Mutants of a minibinder against a microsporidian HIT domain-containing protein

Target, a HIT domain-containing protein from Microsporidia: MSCIFCTIYESNKSNILYESENSFVIVDRYPMSKGHLLVIPKVHRSYLHEYKKEELSDVLDIYIKMVNKYNIKRYNLLQNNDNYQSVYHVHFHIIPCNSELERLKIDWTHIEMDDSEFKEYCKNNFE

Starting minibinder: GAAFRDYLLEQARRHPDSSTVIMEIVRYFYYVGGDEVLRSPELREAFAAAFRHFLERNPDDRNAAPARDLLAKLEA

Predicted structure:
Amino acid sequence: MSCIFCTIYESNKSNILYESENSFVIVDRYPMSKGHLLVIPKVHRSYLHEYKKEELSDVLDIYIKMVNKYNIKRYNLLQNNDNYQSVYHVHFHIIPCNSELERLKIDWTHIEMDDSEFKEYCKNNFE
Amino acid sequence: GAAFRDYLLEQARRHPDSSTVIMEIVRYFYYVGGDEVLRSPELREAFAAAFRHFLERNPDDRNAAPARDLLAKLEA
Repeated sequence: MSCIFCTIYESNKSNILYESENSFVIVDRYPMSKGHLLVIPKVHRSYLHEYKKEELSDVLDIYIKMVNKYNIKRYNLLQNNDNYQSVYHVHFHIIPCNSELERLKIDWTHIEMDDSEFKEYCKNNFE
Repeated sequence: GAAFRDYLLEQARRHPDSSTVIMEIVRYFYYVGGDEVLRSPELREAFAAAFRHFLERNPDDRNAAPARDLLAKLEA
């Protein structure tokens, strides 16, 4: 018994917003934006790539149901895999973009490659 | 339940600077057993001590605001 999300699922169902065969949804108590939801697989695994396909089979359907039900039209879908992962039970964020100041804030930095460098990069890394 | 609560207190003792442990405790309070803790002066003080220690050493942590919010409830 070492996982908060497993404990939430097992303890008090009144805090579960939605439950499917393989997942459950809770409202994030400290949201990045209003409407921030967590979609959490019932099976406990630390990283996304540890899951069997069937254990995650309803996650995309839940995303669609939640954004339609709560009329969320602009949003980010986020899974932090080790990097920025706060609980080592996989969870999927739905983070509404409500305004420029109320949203997931991302600092994008590009790797610069010319066309020749990019061709070599692709050949060496993704063949 | 009570076993997971006691586990979290031990984790806070062993890892007093862990933002992850602090956030797990915050989630426990709001989703699982906050009322039970708030009704127990002993549990309130045990968790409050952990949060004071964390906040004193980590005032700018990304989870400092949730921690302060809960500490205020523990001390009320």

No binding measurements entered this work; all structures and effects were predicted.

(1) The F4I/R27L/Y31I/V32L mutant looked like a step backward from the starting design in predicted binding. Binder Y31 had lain against target I8, N15, I26 and R29 and hydrogen-bonded to the backbone of V27 and R29, whereas isoleucine, shorter and without a hydroxyl, reached only I8. The binder shifted, and its D69 lost a salt bridge to target R29. Removing the tyrosine was a plausible cause, although no mutation was tested alone.

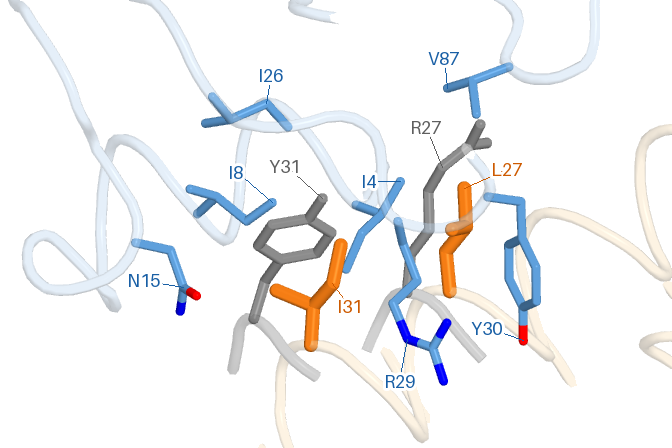
Y31I and R27L near target I4, I8, N15, I26, R29 and Y30, with old side chains gray, new ones orange and target residues blue. Each close-up shows one of several predicted models, with close polar atoms joined by dashes; the text follows the consensus of the predictions, so the two can differ.

(2) For the F4L/E24G/V26S mutant, the predicted strength of binding shrank sharply from that of the starting design. Binder F4 had covered target M1 through I4 and T7, and binder V26 had rested on target Y30. No reliable complex emerged, perhaps because both hydrophobic contacts were reduced while glycine loosened helix 2.

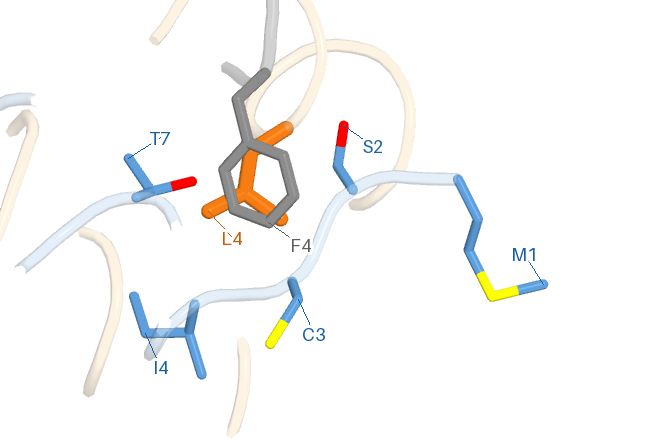
F4L with target M1, S2, C3, I4 and T7.

(3) The F4Y/R27L mutant's predicted affinity increased over that of the starting design. Binder Y4 kept an aromatic ring against target S2, C3, I4 and T7 and added a hydrogen bond to the I4 backbone. Binder L27 met target I4 and F5 as arginine had, but without bringing a charge to these nonpolar side chains. Either change could have helped, and both were carried forward in what became the current lead.

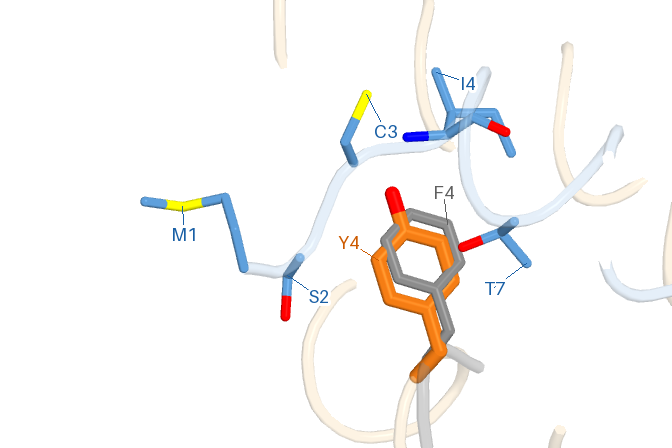
F4Y with target M1, S2, C3, I4 and T7.

(4) In computed binding, the Y4F/L27R/V37I mutant underperformed the current lead. The two reversions removed the hydrogen bond to the target I4 backbone and returned a charge beside target I4 and F5. A hydrogen bond from binder R27 to target S86 apparently did not compensate. Binder position 37 made no lasting contact in either form.

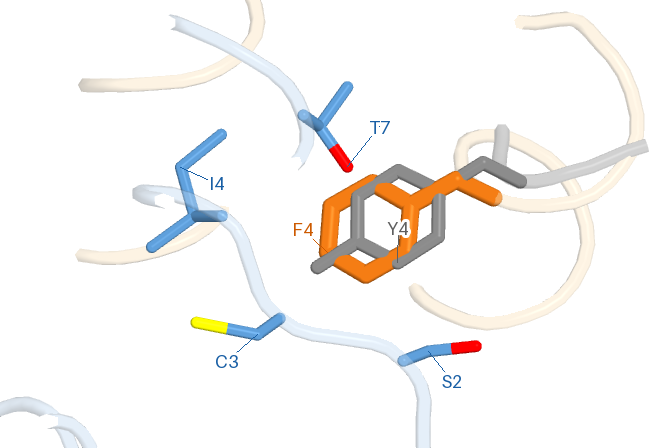
Y4F with target S2, C3, I4 and T7.

(5) Introduced into the current lead, Y4Q and D69L produced a predicted loss in binding. Glutamine reached only target S2, giving up the ring's broad coverage. Leucine still touched target Y30 but could neither hydrogen-bond to it nor pair with target R29 as aspartate had. Either loss could have been responsible.

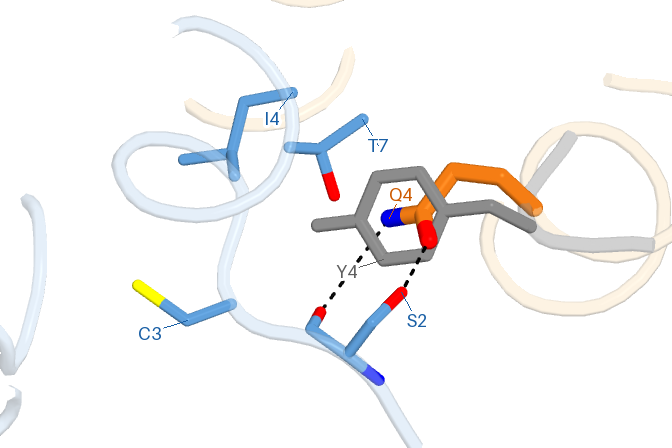
Y4Q with target S2, C3, I4 and T7.

(6) The modelled interaction of the L27P/D69L mutant lost considerable strength against the current lead. The binder could not be placed with confidence. Because mutant 5 had still formed a modelled complex with D69L, suspicion fell on proline, which lacks a backbone amide hydrogen and probably distorted helix 2 where it faced target I4 and F5.

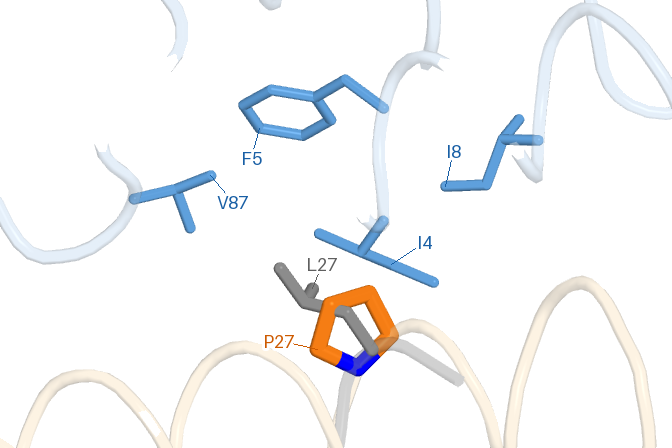
L27P with target I4, F5, I8 and V87.

(7) The T20N/E24S/Y30F mutant looked like an improvement on the current lead in predicted binding. Binder T20 had leaned on target Y88; asparagine kept that contact and hydrogen-bonded to the backbone of target Q85 and S86, a natural role for an amide beside a loop. The small binder S24 settled against target I4, which glutamate had only grazed. Binder F30 stayed against target R29, giving up the hydrogen bond to target Y30. All three mutations were carried forward, their separate contributions unresolved.

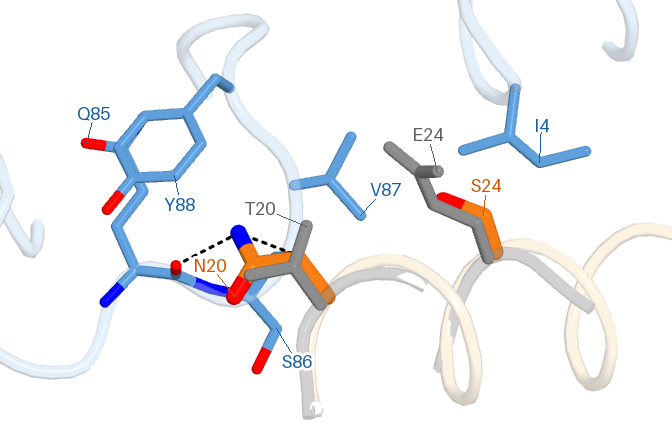
T20N and E24S with target I4, Q85, S86, V87 and Y88.

(8) For the Y31R/R62H/D69N mutant, the computed strength of binding fell far below that of the current lead. No dependable bound structure was obtained. Binder Y31 and D69 had both engaged target R29, so adding a positive charge while removing a negative one may have made that region repulsive. The contact of binder R62 with target Y84 may also have suffered.

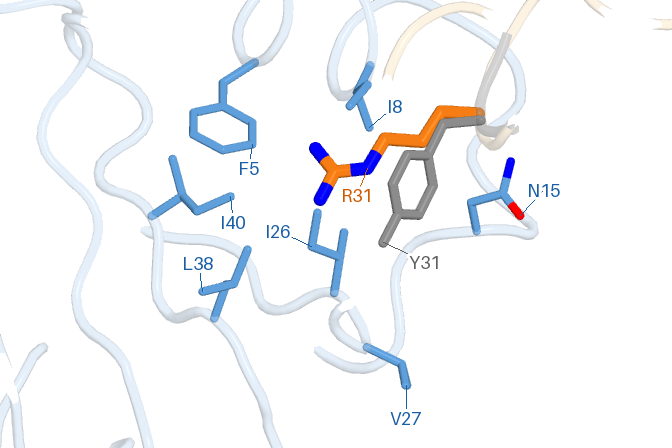
Y31R, superimposed on the earlier design's bound position, with target F5, I8, N15, I26 and V27.

(9) The M23F/R62S mutant's predicted affinity decreased relative to the current lead. Phenylalanine kept methionine's contacts with target Y30 and S86 and also reached V87. However, the short serine lost arginine's contact with target Y84, and binder N20 no longer rested against target S86. These losses may have outweighed the added contact.

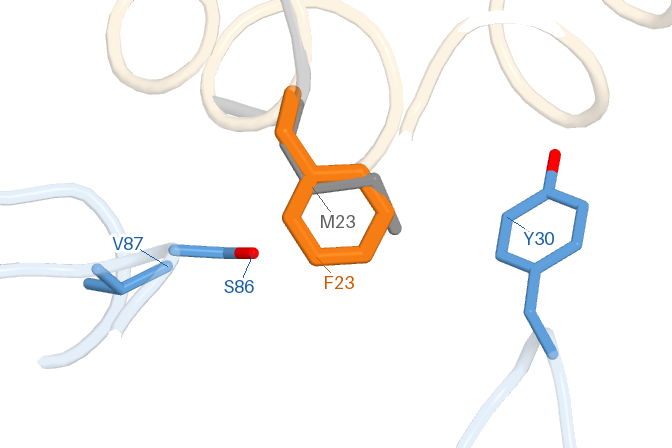
M23F with target Y30, S86 and V87.

(10) The N20W/Y31M/P66F mutant's predicted binding greatly underperformed that of the current lead. Its position on the target was uncertain. Methionine could not supply tyrosine's hydroxyl, and the bulky new rings may have crowded target S86 and Y30, where binder N20 and P66 had sat.

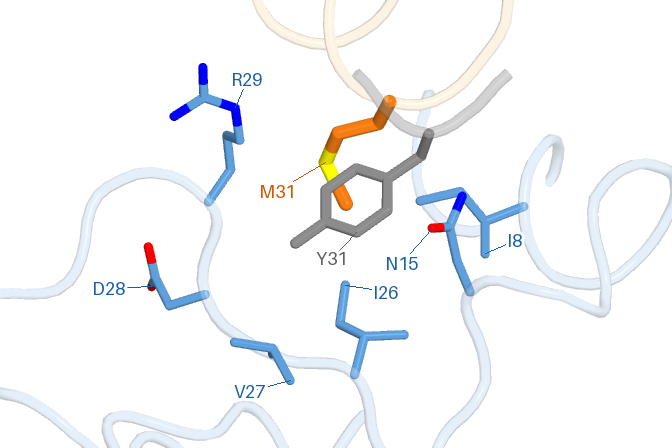
Y31M with target I8, N15, I26, V27, D28 and R29.

(11) Introduced into the current lead, S24A, Y28K, D69F and K73R produced a large loss in predicted binding. Binder F69 made no stable contact, forfeiting the salt bridge to target R29 and the hydrogen bond to target Y30, which probably contributed. Binder A24 and K28 only brushed target I4, and binder R73 did not engage the target. Contacts with the target loop at Y84, S86 and Y88 were also lost.

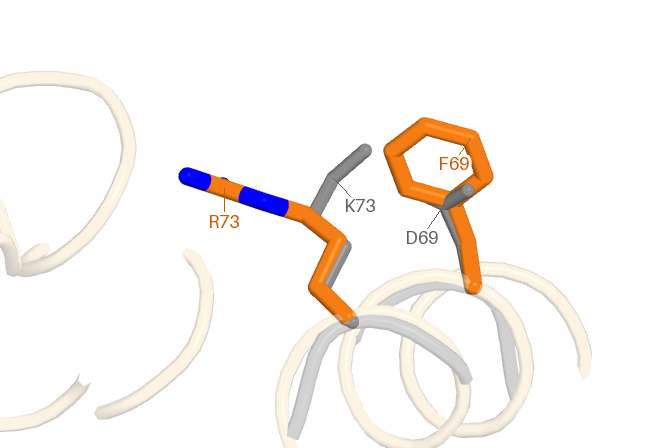
D69F and K73R, with the old binder superimposed on the new placement and no target residue close enough to be drawn.

(12) The modelled interaction of the Y4E/Y7S/P66M/K73Y mutant was far weaker than that of the current lead. In binder helix 1, E4 retained only target T7, and S7 scarcely reached target S2. In helix 4, M66 still met target Y30, but binder D69 lost its salt bridge. The decline may therefore have involved both helices.

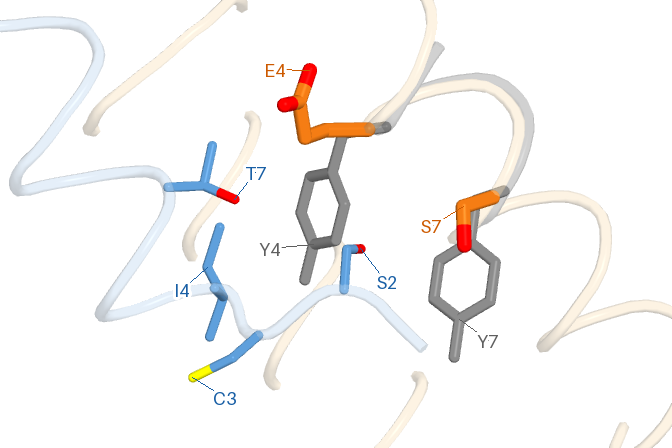
Y4E and Y7S with target S2, C3, I4 and T7.

(13) The N20D/A65G mutant looked like a step backward from the current lead in predicted binding. Aspartate still touched target S86 but lost Y88 and the hydrogen bonds to the Q85 and S86 backbone, plausibly because a carboxylate cannot donate them as an amide can. Binder position 65 had no persistent target contact, although glycine could have destabilized helix 4.

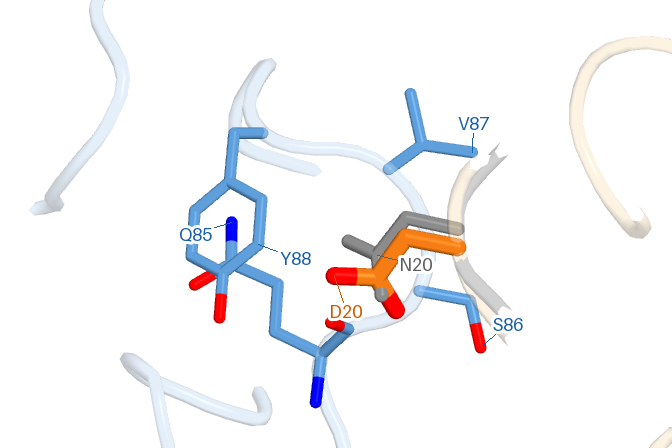
N20D with target Q85, S86, V87 and Y88.

(14) For the L27A/F30H mutant, the expected strength of binding shrank relative to the current lead. Alanine reached target I4 but no longer F5, suggesting that it was too small for this hydrophobic patch. Histidine remained against target R29. Farther along helix 2, binder N20 lost its hydrogen bonds to the target backbone.

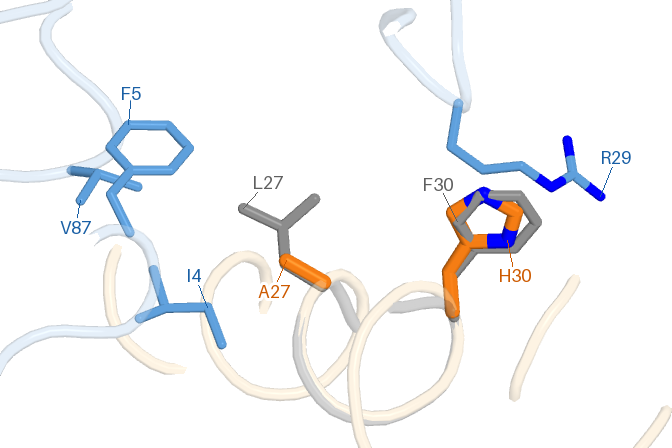
L27A and F30H with target I4, F5, R29 and V87.

(15) The Y4Q/V32K mutant's predicted affinity decreased steeply from that of the current lead. The complex could not be modelled reliably. Glutamine had already covered less of the target than tyrosine in mutant 5, and lysine probably added a penalty by placing a charge where valine had fitted against target T7 and I8.

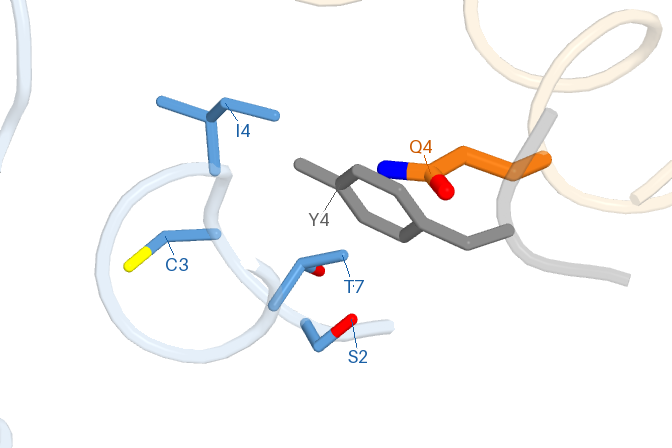
Y4Q with target S2, C3, I4 and T7.

(16) In computed binding, the M23Y/F51L/N63H/K73R mutant outperformed the current lead. Binder H63 preserved asparagine's hydrogen bond to target S86 and also nestled against that residue. Binder Y23 kept S86 but left target Y30, which binder F30 now touched. Binder L51 lay outside the interface, and R73, like lysine, held a positive charge near target R29. Because binder Y7 and N20 also lost contacts, the structure did not clearly explain the gain. All four mutations were carried forward.

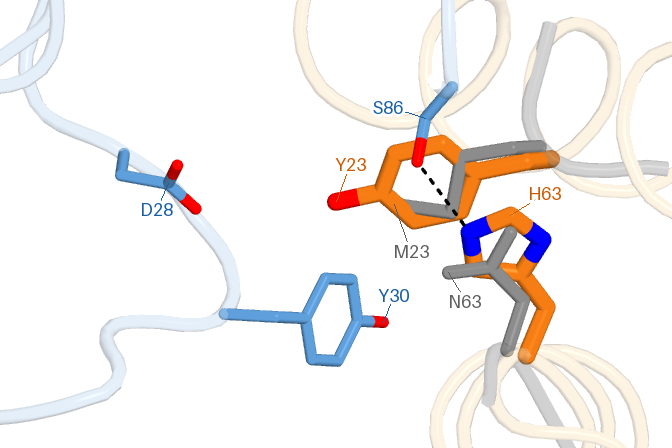
M23Y and N63H with target D28, Y30 and S86.

(17) Introduced into the current lead, Y7R and Y28F produced essentially no net change in predicted binding. Binder R7 skimmed target S2 where tyrosine had made no steady contact, and either ring at binder position 28 only grazed target I4. Both sites appeared peripheral, and neither mutation was kept.

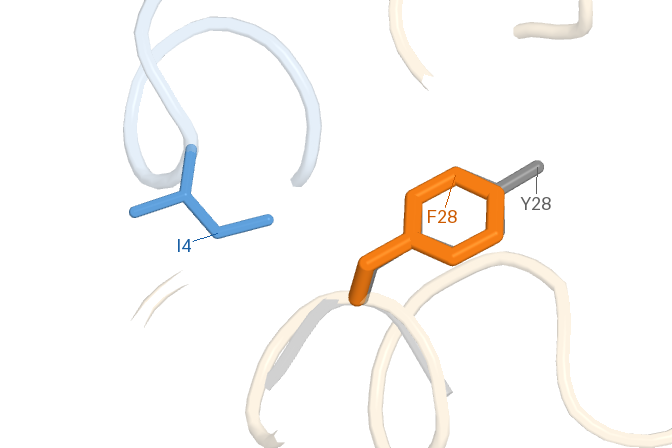
Y28F with target I4.

The best design overall was mutant 16, which was predicted to bind far better than the starting design, through a confidently modelled interface. It carried F4Y, T20N, M23Y, E24S, R27L, Y30F, F51L, N63H and K73R.

Final sequence: GAAYRDYLLEQARRHPDSSNVIYSIVLYFFYVGGDEVLRSPELREAFAAALRHFLERNPDDRHAAPARDLLARLEA

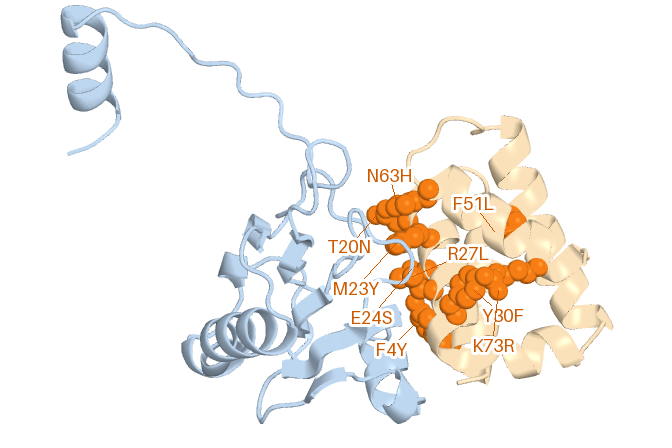
The final complex, with the target pale blue, the binder pale orange and side chains that differ from the start shown as orange spheres.

Taken together, the predictions favored a binder that engaged three parts of the target, although combined mutations left each positional preference an inference. At the target's N-terminal stretch, S2 to I8, they favored tyrosine at binder position 4 for ring coverage and a backbone hydrogen bond, a small serine at 24, and aliphatic leucine and valine at 27 and 32. Around target R29 and Y30, they favored binder Y31 bonded to the target backbone, an acidic D69, and nonpolar support from V26, F30 and P66. At the target's Y84 to Y88 loop, they favored side chains able to donate hydrogen bonds, binder N20 and H63, alongside Y23 and the long R62. The predictions disfavored mutants that removed the ring at binder position 4 or 31, neutralized 69, placed a charge at 20 or 32, shrank 27 to alanine, or put proline or glycine into helix 2.